The target is an SCP2 sterol-binding domain-containing protein from an Alphaproteobacteria bacterium.

Target sequence: MTLDTLIARFQDKLKTHPDFRATVKFDLGADGILLVDSTSRPGKVAAQDGEAQLTLTLAKDLLLGFMAGTKDPNVAYLTGKLKVKGPMGLAMKLNALLED

Starting minibinder sequence: SLTPEEEARYQKIYRKELDAVKKELEALVEEMKAQKGKTPDDEIAIRRGETLKRKAQEIIDDPEVDAKGLKSSVEVVENMIKFLKQAIARLKAQ

Co-folded model of the target and the binder:
């Protein structure tokens, strides 16, 4: 699954979660950065850096595993393979979106 | 870096600690459920606490999780405990 596929899947998630309004950055290390901006509609997902309310740091293959259902975001978060920086309340809303 | 003997010792220590904070998390989730005046965000926090409690047990039981992962899990559960304590205090004050 490529970054373009991740972008498309996140765009679909935003469509089905219109009450999620935030800026989120996925820092994939050497594989780049995905920036999600859903503070206005339609929400935007792009392969670019920027400021965000939440920053999630994880390997690209781990994020692909979340989308494929082969990896559990909760276990990854607990064990430190997914790091989250930002307000906990917003992070919980994002986790609910990712689990749906 | 840890020797194999140190790794095994810290894994045992952190599993015990994770079990302890998991039990505290469970108690706080039950206390929060009993509060009146909860918002939808409070309900999200309750479900999150329930999920983390269940996943912490899976981590305790997983022999492949190393000491670093176990220590991280303790810290994550401790942060959720702090969050729930603050939410409970707010709900009791209203």
């Amino acid at each position: 699954m490529t970054l373009d596929t991740l972008i498309a899947r996140f765009q679909d998630k935003l469509k089905t979660h219109p009450d999620f309004r935030a800026t989120v950055k996925f820092d994939l290390g050497a594989d780049g950065i995905l920036l999600v901006d859903s503070t206005s509609r339609p929400g935007k997902v792009a392969a670019q850096d920027g400021e965000a309310q939440l920053t999630l740091t994880l390997a690209k293959d781990l994020l692909l595993g979340f989308m494929a259902g082969t990896k559990d975001p909760n276990v990854a978060y607990l064990t430190g393979k997914l790091k989250v920086k930002g307000p906990m309340g917003l992070a919980m809303k994002l986790n609910a979106l990712l689990e749906d | 870096s840890l020797t194999p003997e140190e790794e095994a010792r810290y894994q045992k220590i952190y599993r015990k600690e994770l079990d302890a904070v998991k039990k505290e998390l469970e108690a706080l989730v039950e206390e929060m459920k009993a509060q009146k005046g909860k918002t939808p965000d409070d309900e999200i926090a309750i479900r999150r606490g329930e999920t983390l409690k269940r996943k912490a047990q899976e981590i305790i039981d997983d022999p492949e999780v190393d000491a670093k992962g176990l220590k991280s899990s303790v810290e994550v559960v401790e942060n959720m405990i702090k969050f729930l304590k603050q939410a409970i205090a707010r709900l009791k004050a209203q």

All structures and binding effects here are model predictions, and experiments might show something different.

## F83L

Is F83L an upgrade over the starting design, our first reference? No, it's a large predicted downgrade. Phe83, on the binder's third helix, rests against the target's Met88 and Met92, and with leucine there the variant has no reliable binding pose. The flexible methionine side chains probably fit a broad aromatic ring better than a smaller, branched group.

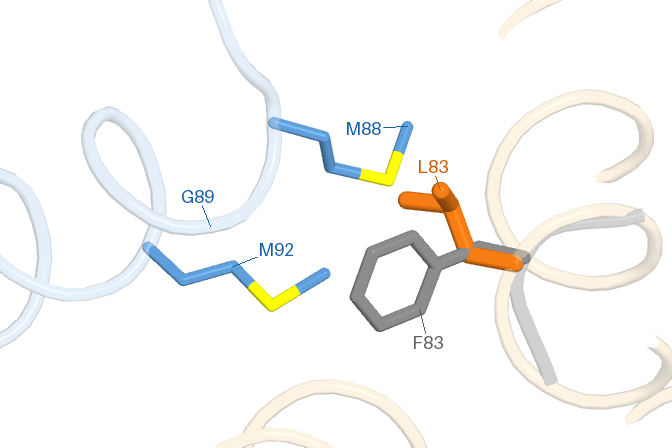
F83L laid onto the reference pose near target Met88, Gly89 and Met92, with the old side chain gray, the new one orange and target residues blue. The close-ups each come from a single predicted structure, whose polar contacts are dashed; the discussion ignores those that don't recur across predictions.

## A45I and E58K

Do A45I and E58K tend to improve or spoil binding? Together they are predicted to spoil it badly. On the binder's second helix, Ala45 grazes the target's Met92, while Glu58 lies near the like-charged target Asp72. More hydrophobic surface and a charge reversal both sound helpful, yet no convincing pose emerges. The original contacts don't explain why.

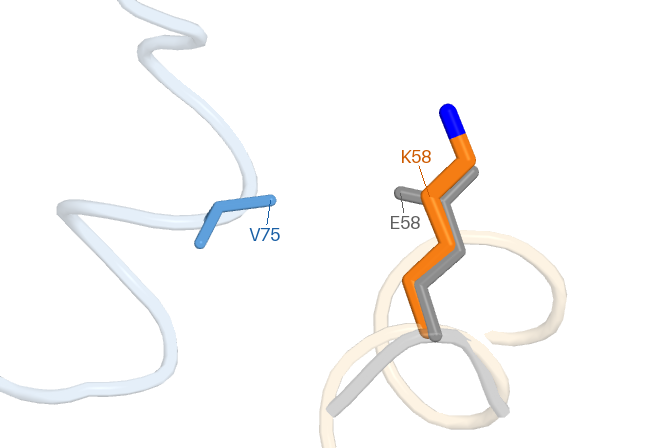
E58K laid onto the reference pose, with target Val75.

## A56I and V76M

What do A56I and V76M mean for target engagement? Probably much weaker engagement. The binder's Ala56 only brushes target Leu78, and its Val76 nestles against target Tyr77 and Leu78. The variant has no dependable pose. Enlarging both side chains may crowd Leu78, though either substitution could be responsible alone.

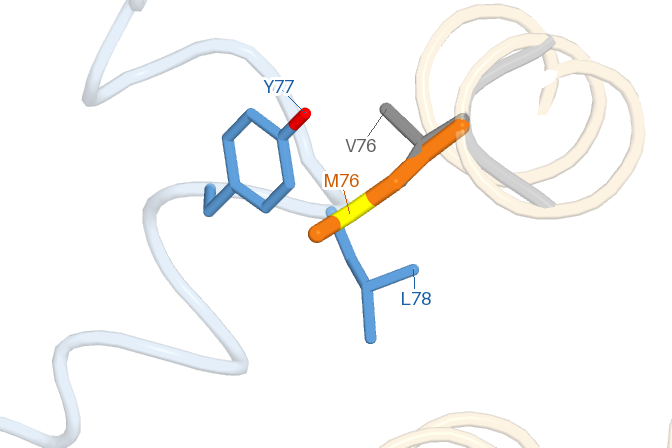
V76M laid onto the reference pose, with target Tyr77 and Leu78.

## N79Y and F83L

Should N79Y and F83L go into affinity maturation? No; they severely undermine predicted binding. The binder's Asn79 sits at the edge of target Met88, a helical turn from Phe83. A new ring at 79 fails to make up for the one removed at 83, and the pose is again uncertain. Since F83L does this by itself, we learn little about Tyr79.

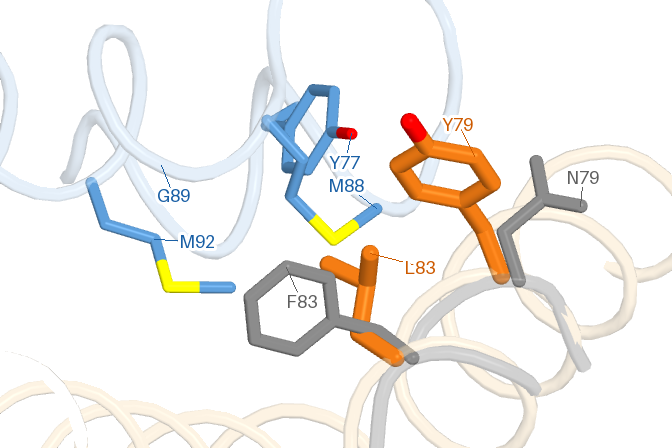
N79Y and F83L laid onto the reference pose, with target Tyr77, Met88, Gly89 and Met92.

## F83N

Is binding lower or higher after F83N? Far lower, the model predicts. A small polar amide replaces the binder ring that covers target Met88 and Met92, and no clear pose remains. Asparagine likely offers too little nonpolar surface for this patch.

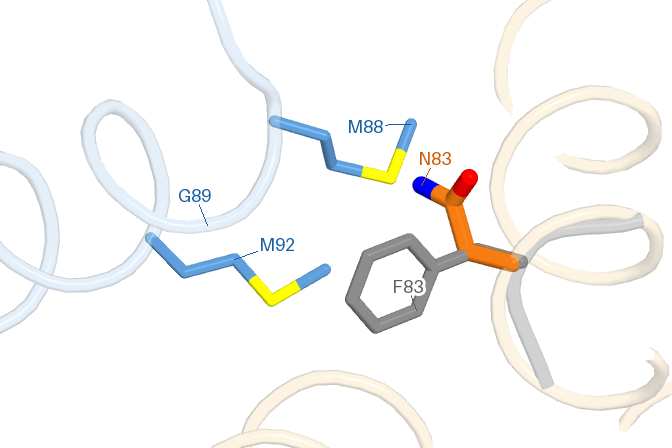
F83N laid onto the reference pose, with target Met88, Gly89 and Met92.

## K55H and F83S

What's the likely effect of K55H with F83S? Likely a large loss in binding. The binder's Lys55 lies along target Asp72, Asn74 and Val75, forming a salt bridge with the aspartate. Histidine is shorter and mostly neutral, and serine takes away the ring at 83. The variant finds no trustworthy pose, and losing the ring could be enough to account for that.

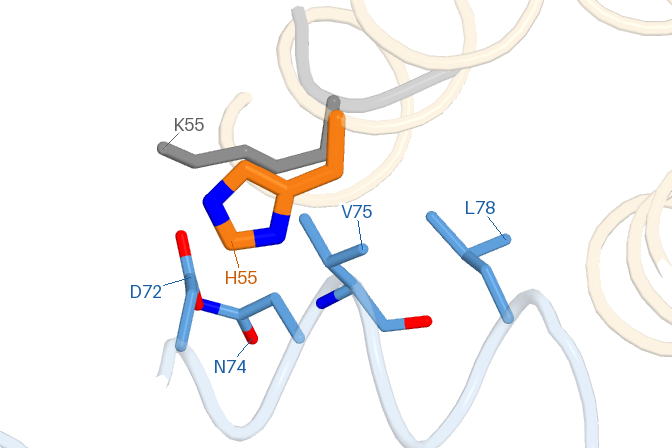
K55H laid onto the reference pose, with target Asp72, Asn74, Val75 and Leu78.

## A45V and L84V

Are A45V and L84V an upgrade over the reference? Yes, a predicted upgrade, and this variant becomes the reference. The binder's Val45 skims target Met92 much as alanine did, and neither leucine nor valine at 84 keeps a steady hold on the target. These contacts don't reveal the source of the gain, so the credit belongs to the pair.

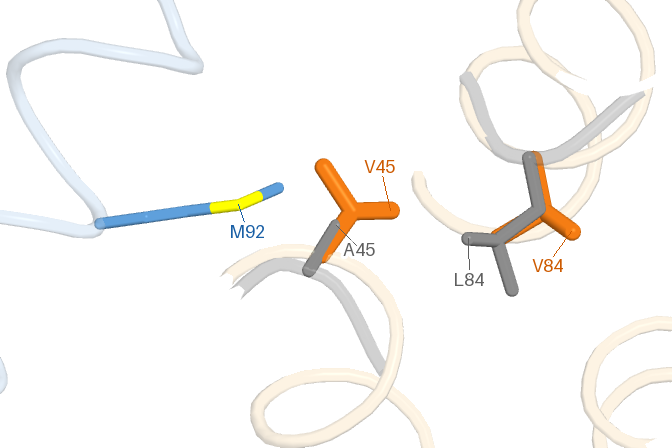
A45V and L84V, with target Met92.

## N79D

Does N79D tend to improve or spoil binding? It improves predicted binding and is carried into the reference. Aspartate keeps roughly the shape of the binder's asparagine while adding a negative charge, and both make only glancing contact with target Met88. Longer-range electrostatics might contribute, but no new contact accounts for the improvement.

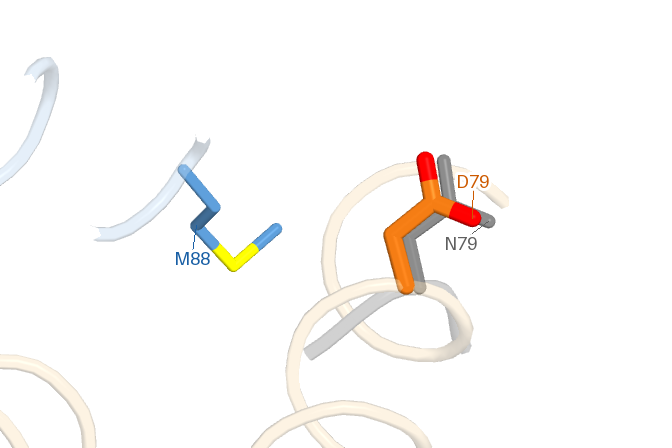
N79D, with target Met88.

## D41E and V45Q

What follows for target engagement from D41E and V45Q? Probably far weaker engagement, so the reference stays. In it, binder Asp41 forms a salt bridge with target Lys93, and Val45 now sits against target Met92. Glutamate keeps the charge but reaches farther, while glutamine puts a polar group beside the methionine. Either might disturb the fit, and the variant has no well-defined pose.

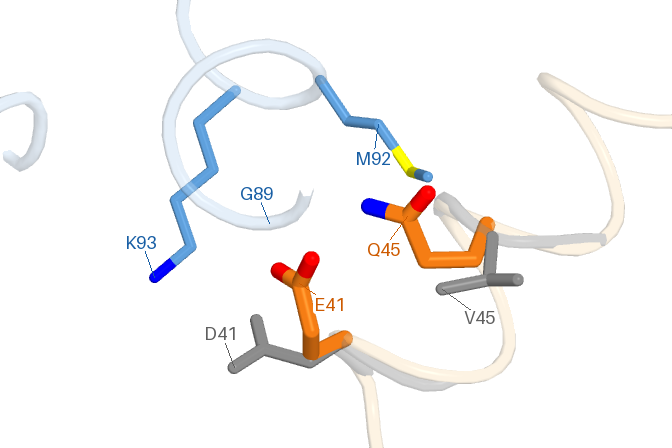
D41E and V45Q laid onto the reference pose, with target Gly89, Met92 and Lys93.

## R48H and F83Y

Should R48H and F83Y go into affinity maturation? Yes; they boost predicted binding, and both join the reference. Binder Arg48 hydrogen-bonds to target Asn74 and Asn95 and leans on Met92. Histidine gives up the Asn74 bond but keeps the Asn95 bond and the Met92 contact, while Tyr83 covers target Met88 and Met92 as phenylalanine did. Keeping a ring at 83 plausibly preserves that packing, but the gain can't be assigned to either substitution.

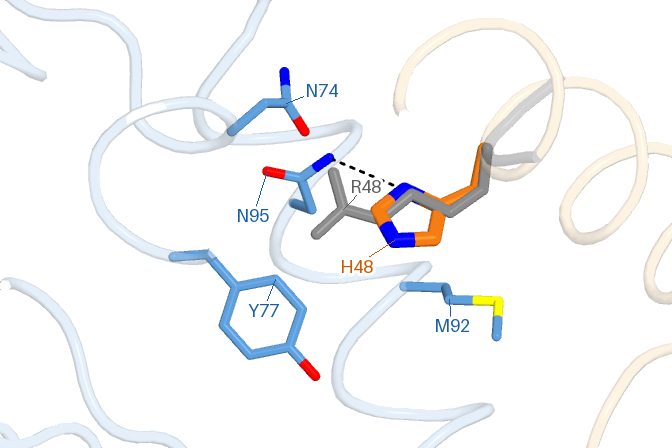
R48H, with target Asn74, Tyr77, Met92 and Asn95.

## I44L and L52V

Is binding lower or higher after I44L and L52V? Neither; the prediction is essentially the same, and the reference stands. Binder Leu44 takes over isoleucine's contacts with target Met92 and Lys93. The shorter Val52 hardly reaches target Leu78, which Leu52 pressed against, and binder His48 loses its hydrogen bond to target Asn95. The interface seems able to absorb these small losses.

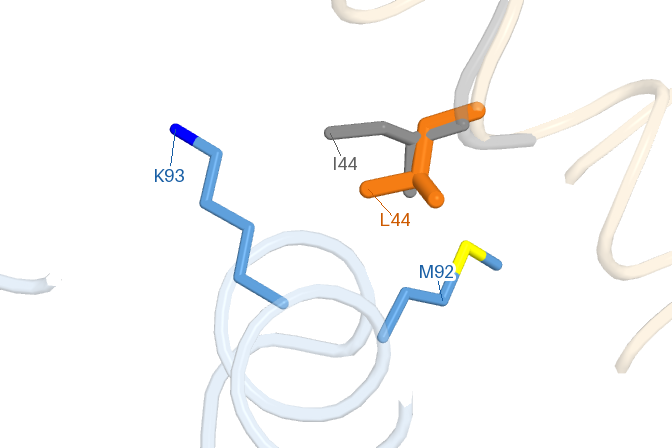
I44L, with target Met92 and Lys93.

## G69S

What's the likely effect of G69S? Likely no real change in binding, so it isn't kept. Gly69, on the binder's third helix, only brushes target Leu78 and Thr79. Serine adds a side chain that meets Thr79, but this contact may be too peripheral to matter.

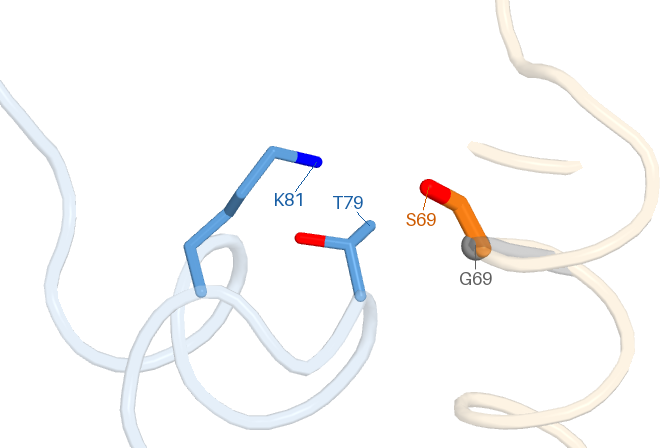
G69S, with target Thr79 and Lys81.

## H48Y

Is H48Y an upgrade over the reference? No, it's a predicted sideways move, and histidine stays. The binder's new tyrosine still lies against target Met92 but lacks the hydrogen bond to target Asn95. That suggests the bond is dispensable, or that the larger ring makes up for it.

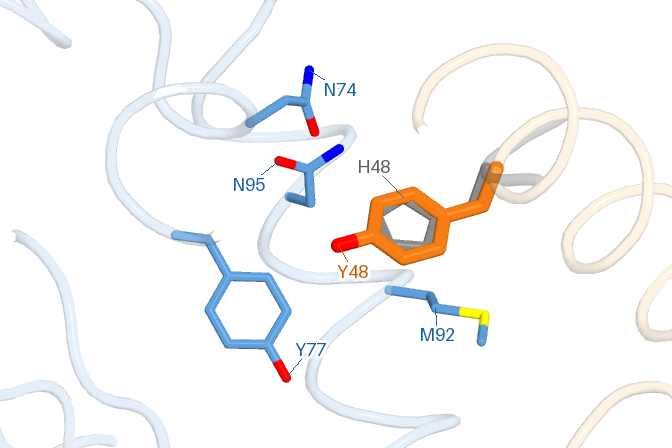
H48Y, with target Asn74, Tyr77, Met92 and Asn95.

## G69T and S72N

Do G69T and S72N tend to improve or spoil binding? They seem to do neither in the model, and the reference holds. Binder Ser72 hydrogen-bonds to the target backbone at Leu78 and Gly80. Asparagine bonds instead to the backbone at Tyr77 and Leu78, and to target Lys83. Binder Thr69 settles against target Thr79, while binder Lys55 loses its packing against target Asp72. The result looks like an even exchange of contacts.

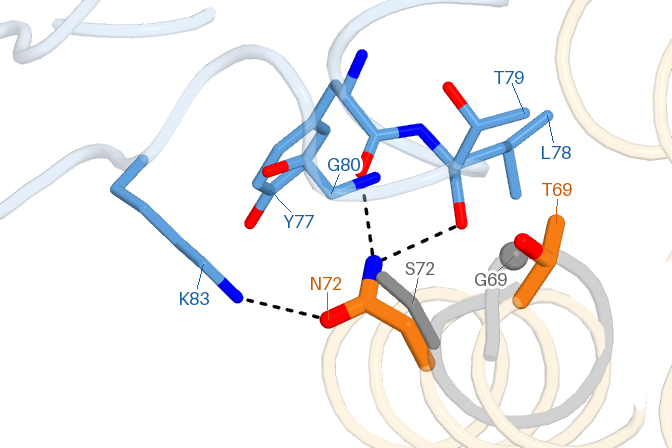
G69T and S72N, with target Tyr77, Leu78, Thr79, Gly80 and Lys83.

## G69K and V76Q

What do G69K and V76Q do to target engagement? Probably nothing appreciable, and neither is adopted. Binder Lys69 reaches target Thr79, and Gln76 keeps valine's contacts with target Tyr77 and Leu78. Glutamine's methylene groups may supply enough nonpolar surface. A longer side chain can evidently fit at 76, so length alone is unlikely to explain the earlier result for V76M with A56I.

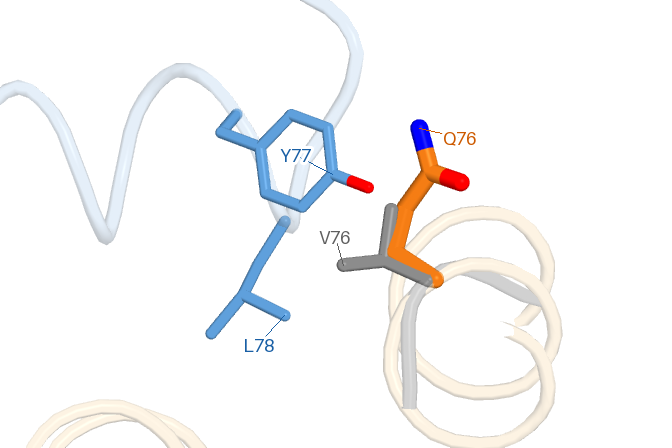
V76Q, with target Tyr77 and Leu78.

## V45I and I59V

Should V45I and I59V go into affinity maturation? They're optional: predicted binding seems unaffected, and the reference is retained. Binder Ile45 still meets target Met92, and Val59 still meets target Leu78 and Thr79. Elsewhere, binder Lys55 picks up target Asn74, Glu58 comes near the like-charged target Asp72, and His48 loses its bond to target Asn95. Isoleucine's fit here casts some suspicion on E58K in the earlier A45I pair, although the background differs.

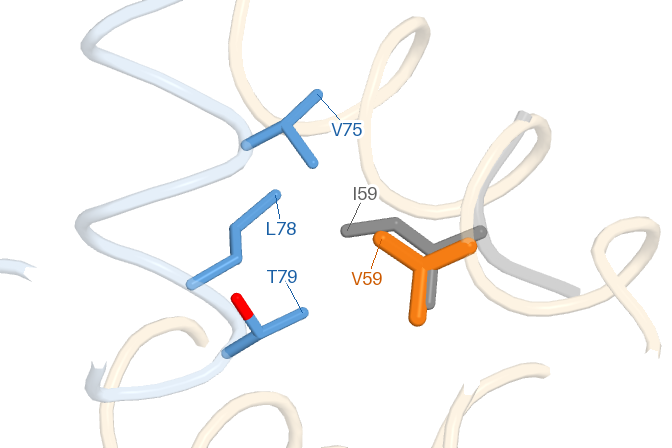
I59V, with target Val75, Leu78 and Thr79.

## D41W and K55N

Is binding lower or higher after D41W and K55N? Lower, by the model's estimate, so both are dropped. Binder Trp41 spreads over target Gly89, Met92 and Lys93 but cannot form aspartate's salt bridge to Lys93. Binder Asn55 keeps target Val75 but loses the salt bridge to target Asp72, and binder Ile44 slips off Met92. The added bulk apparently doesn't repay these losses, though their separate costs are unknown.

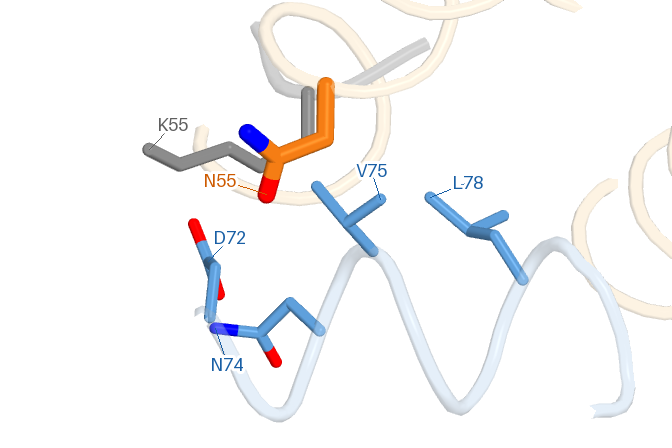
K55N, with target Asp72, Asn74, Val75 and Leu78.

## K55R and Y83L

What's the likely effect of K55R with Y83L? Likely a loss in binding, which leaves the reference in place. Binder Arg55 preserves the salt bridge to target Asp72 and the contact with Val75. Binder Leu83 still touches target Met88 and Met92, so this time a pose survives without the ring. Given the F83L result, poorer coverage of the methionines is the likelier cause, but arginine can't be cleared.

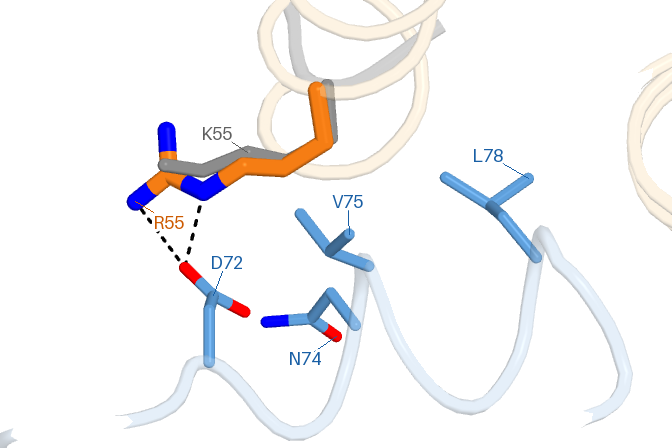
K55R, with target Asp72, Asn74, Val75 and Leu78.

## G69K

Is G69K alone an upgrade over the reference? No, it's a sideways move in predicted binding, and glycine stays. The binder's lysine lies against target Thr79, as serine and threonine did. None of those variants comes out ahead, suggesting that extra contact here is worth little.

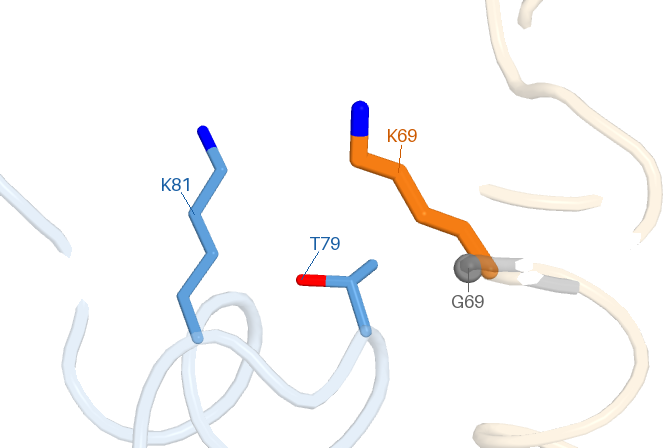
G69K, with target Thr79 and Lys81.

## What this target wants

The best design overall carries A45V, R48H, N79D, F83Y and L84V. It has a confidently modelled interface and is predicted to bind far better than the starting design.

Final sequence: SLTPEEEARYQKIYRKELDAVKKELEALVEEMKAQKGKTPDDEIVIRHGETLKRKAQEIIDDPEVDAKGLKSSVEVVEDMIKYVKQAIARLKAQ

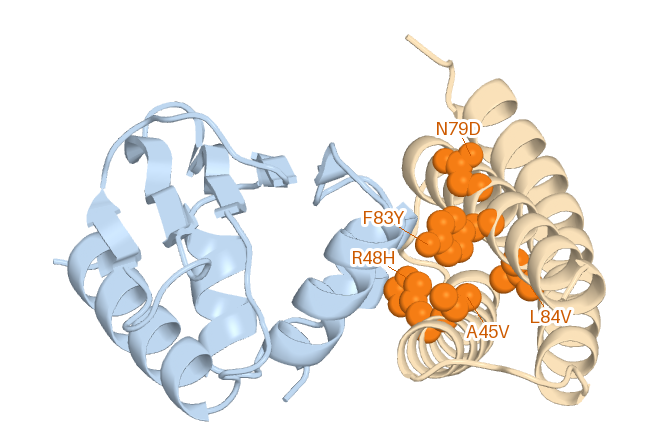
The final complex, with the target pale blue, the binder pale orange and side chains that differ from the start shown as orange spheres.

The predictions most clearly favor an aromatic ring at binder position 83, phenylalanine or tyrosine, over the target's Met88 and Met92. Binder Ile44, Val45, His48 and Met80 complete the packing around Met92. A second hydrophobic patch, target Tyr77 and Leu78, is held by binder Leu52, Ile59 and Val76, where modest changes are tolerated. Binder Ser72 and Ser73 hydrogen-bond to the nearby target backbone, and asparagine can also serve at 72.

The favored designs keep binder Asp41 paired with target Lys93 and binder Lys55 with target Asp72, although neither position was changed alone. They also prefer aspartate to asparagine at binder position 79. Val45 with Val84, and His48 with Tyr83, are supported as pairs.

The predictions argue against a smaller, nonaromatic side chain at binder position 83 and against giving up both salt bridges. They also disfavor the pairs A45I with E58K, A56I with V76M, and D41E with V45Q. Adding a side chain at binder position 69 makes a new contact but brings no predicted gain.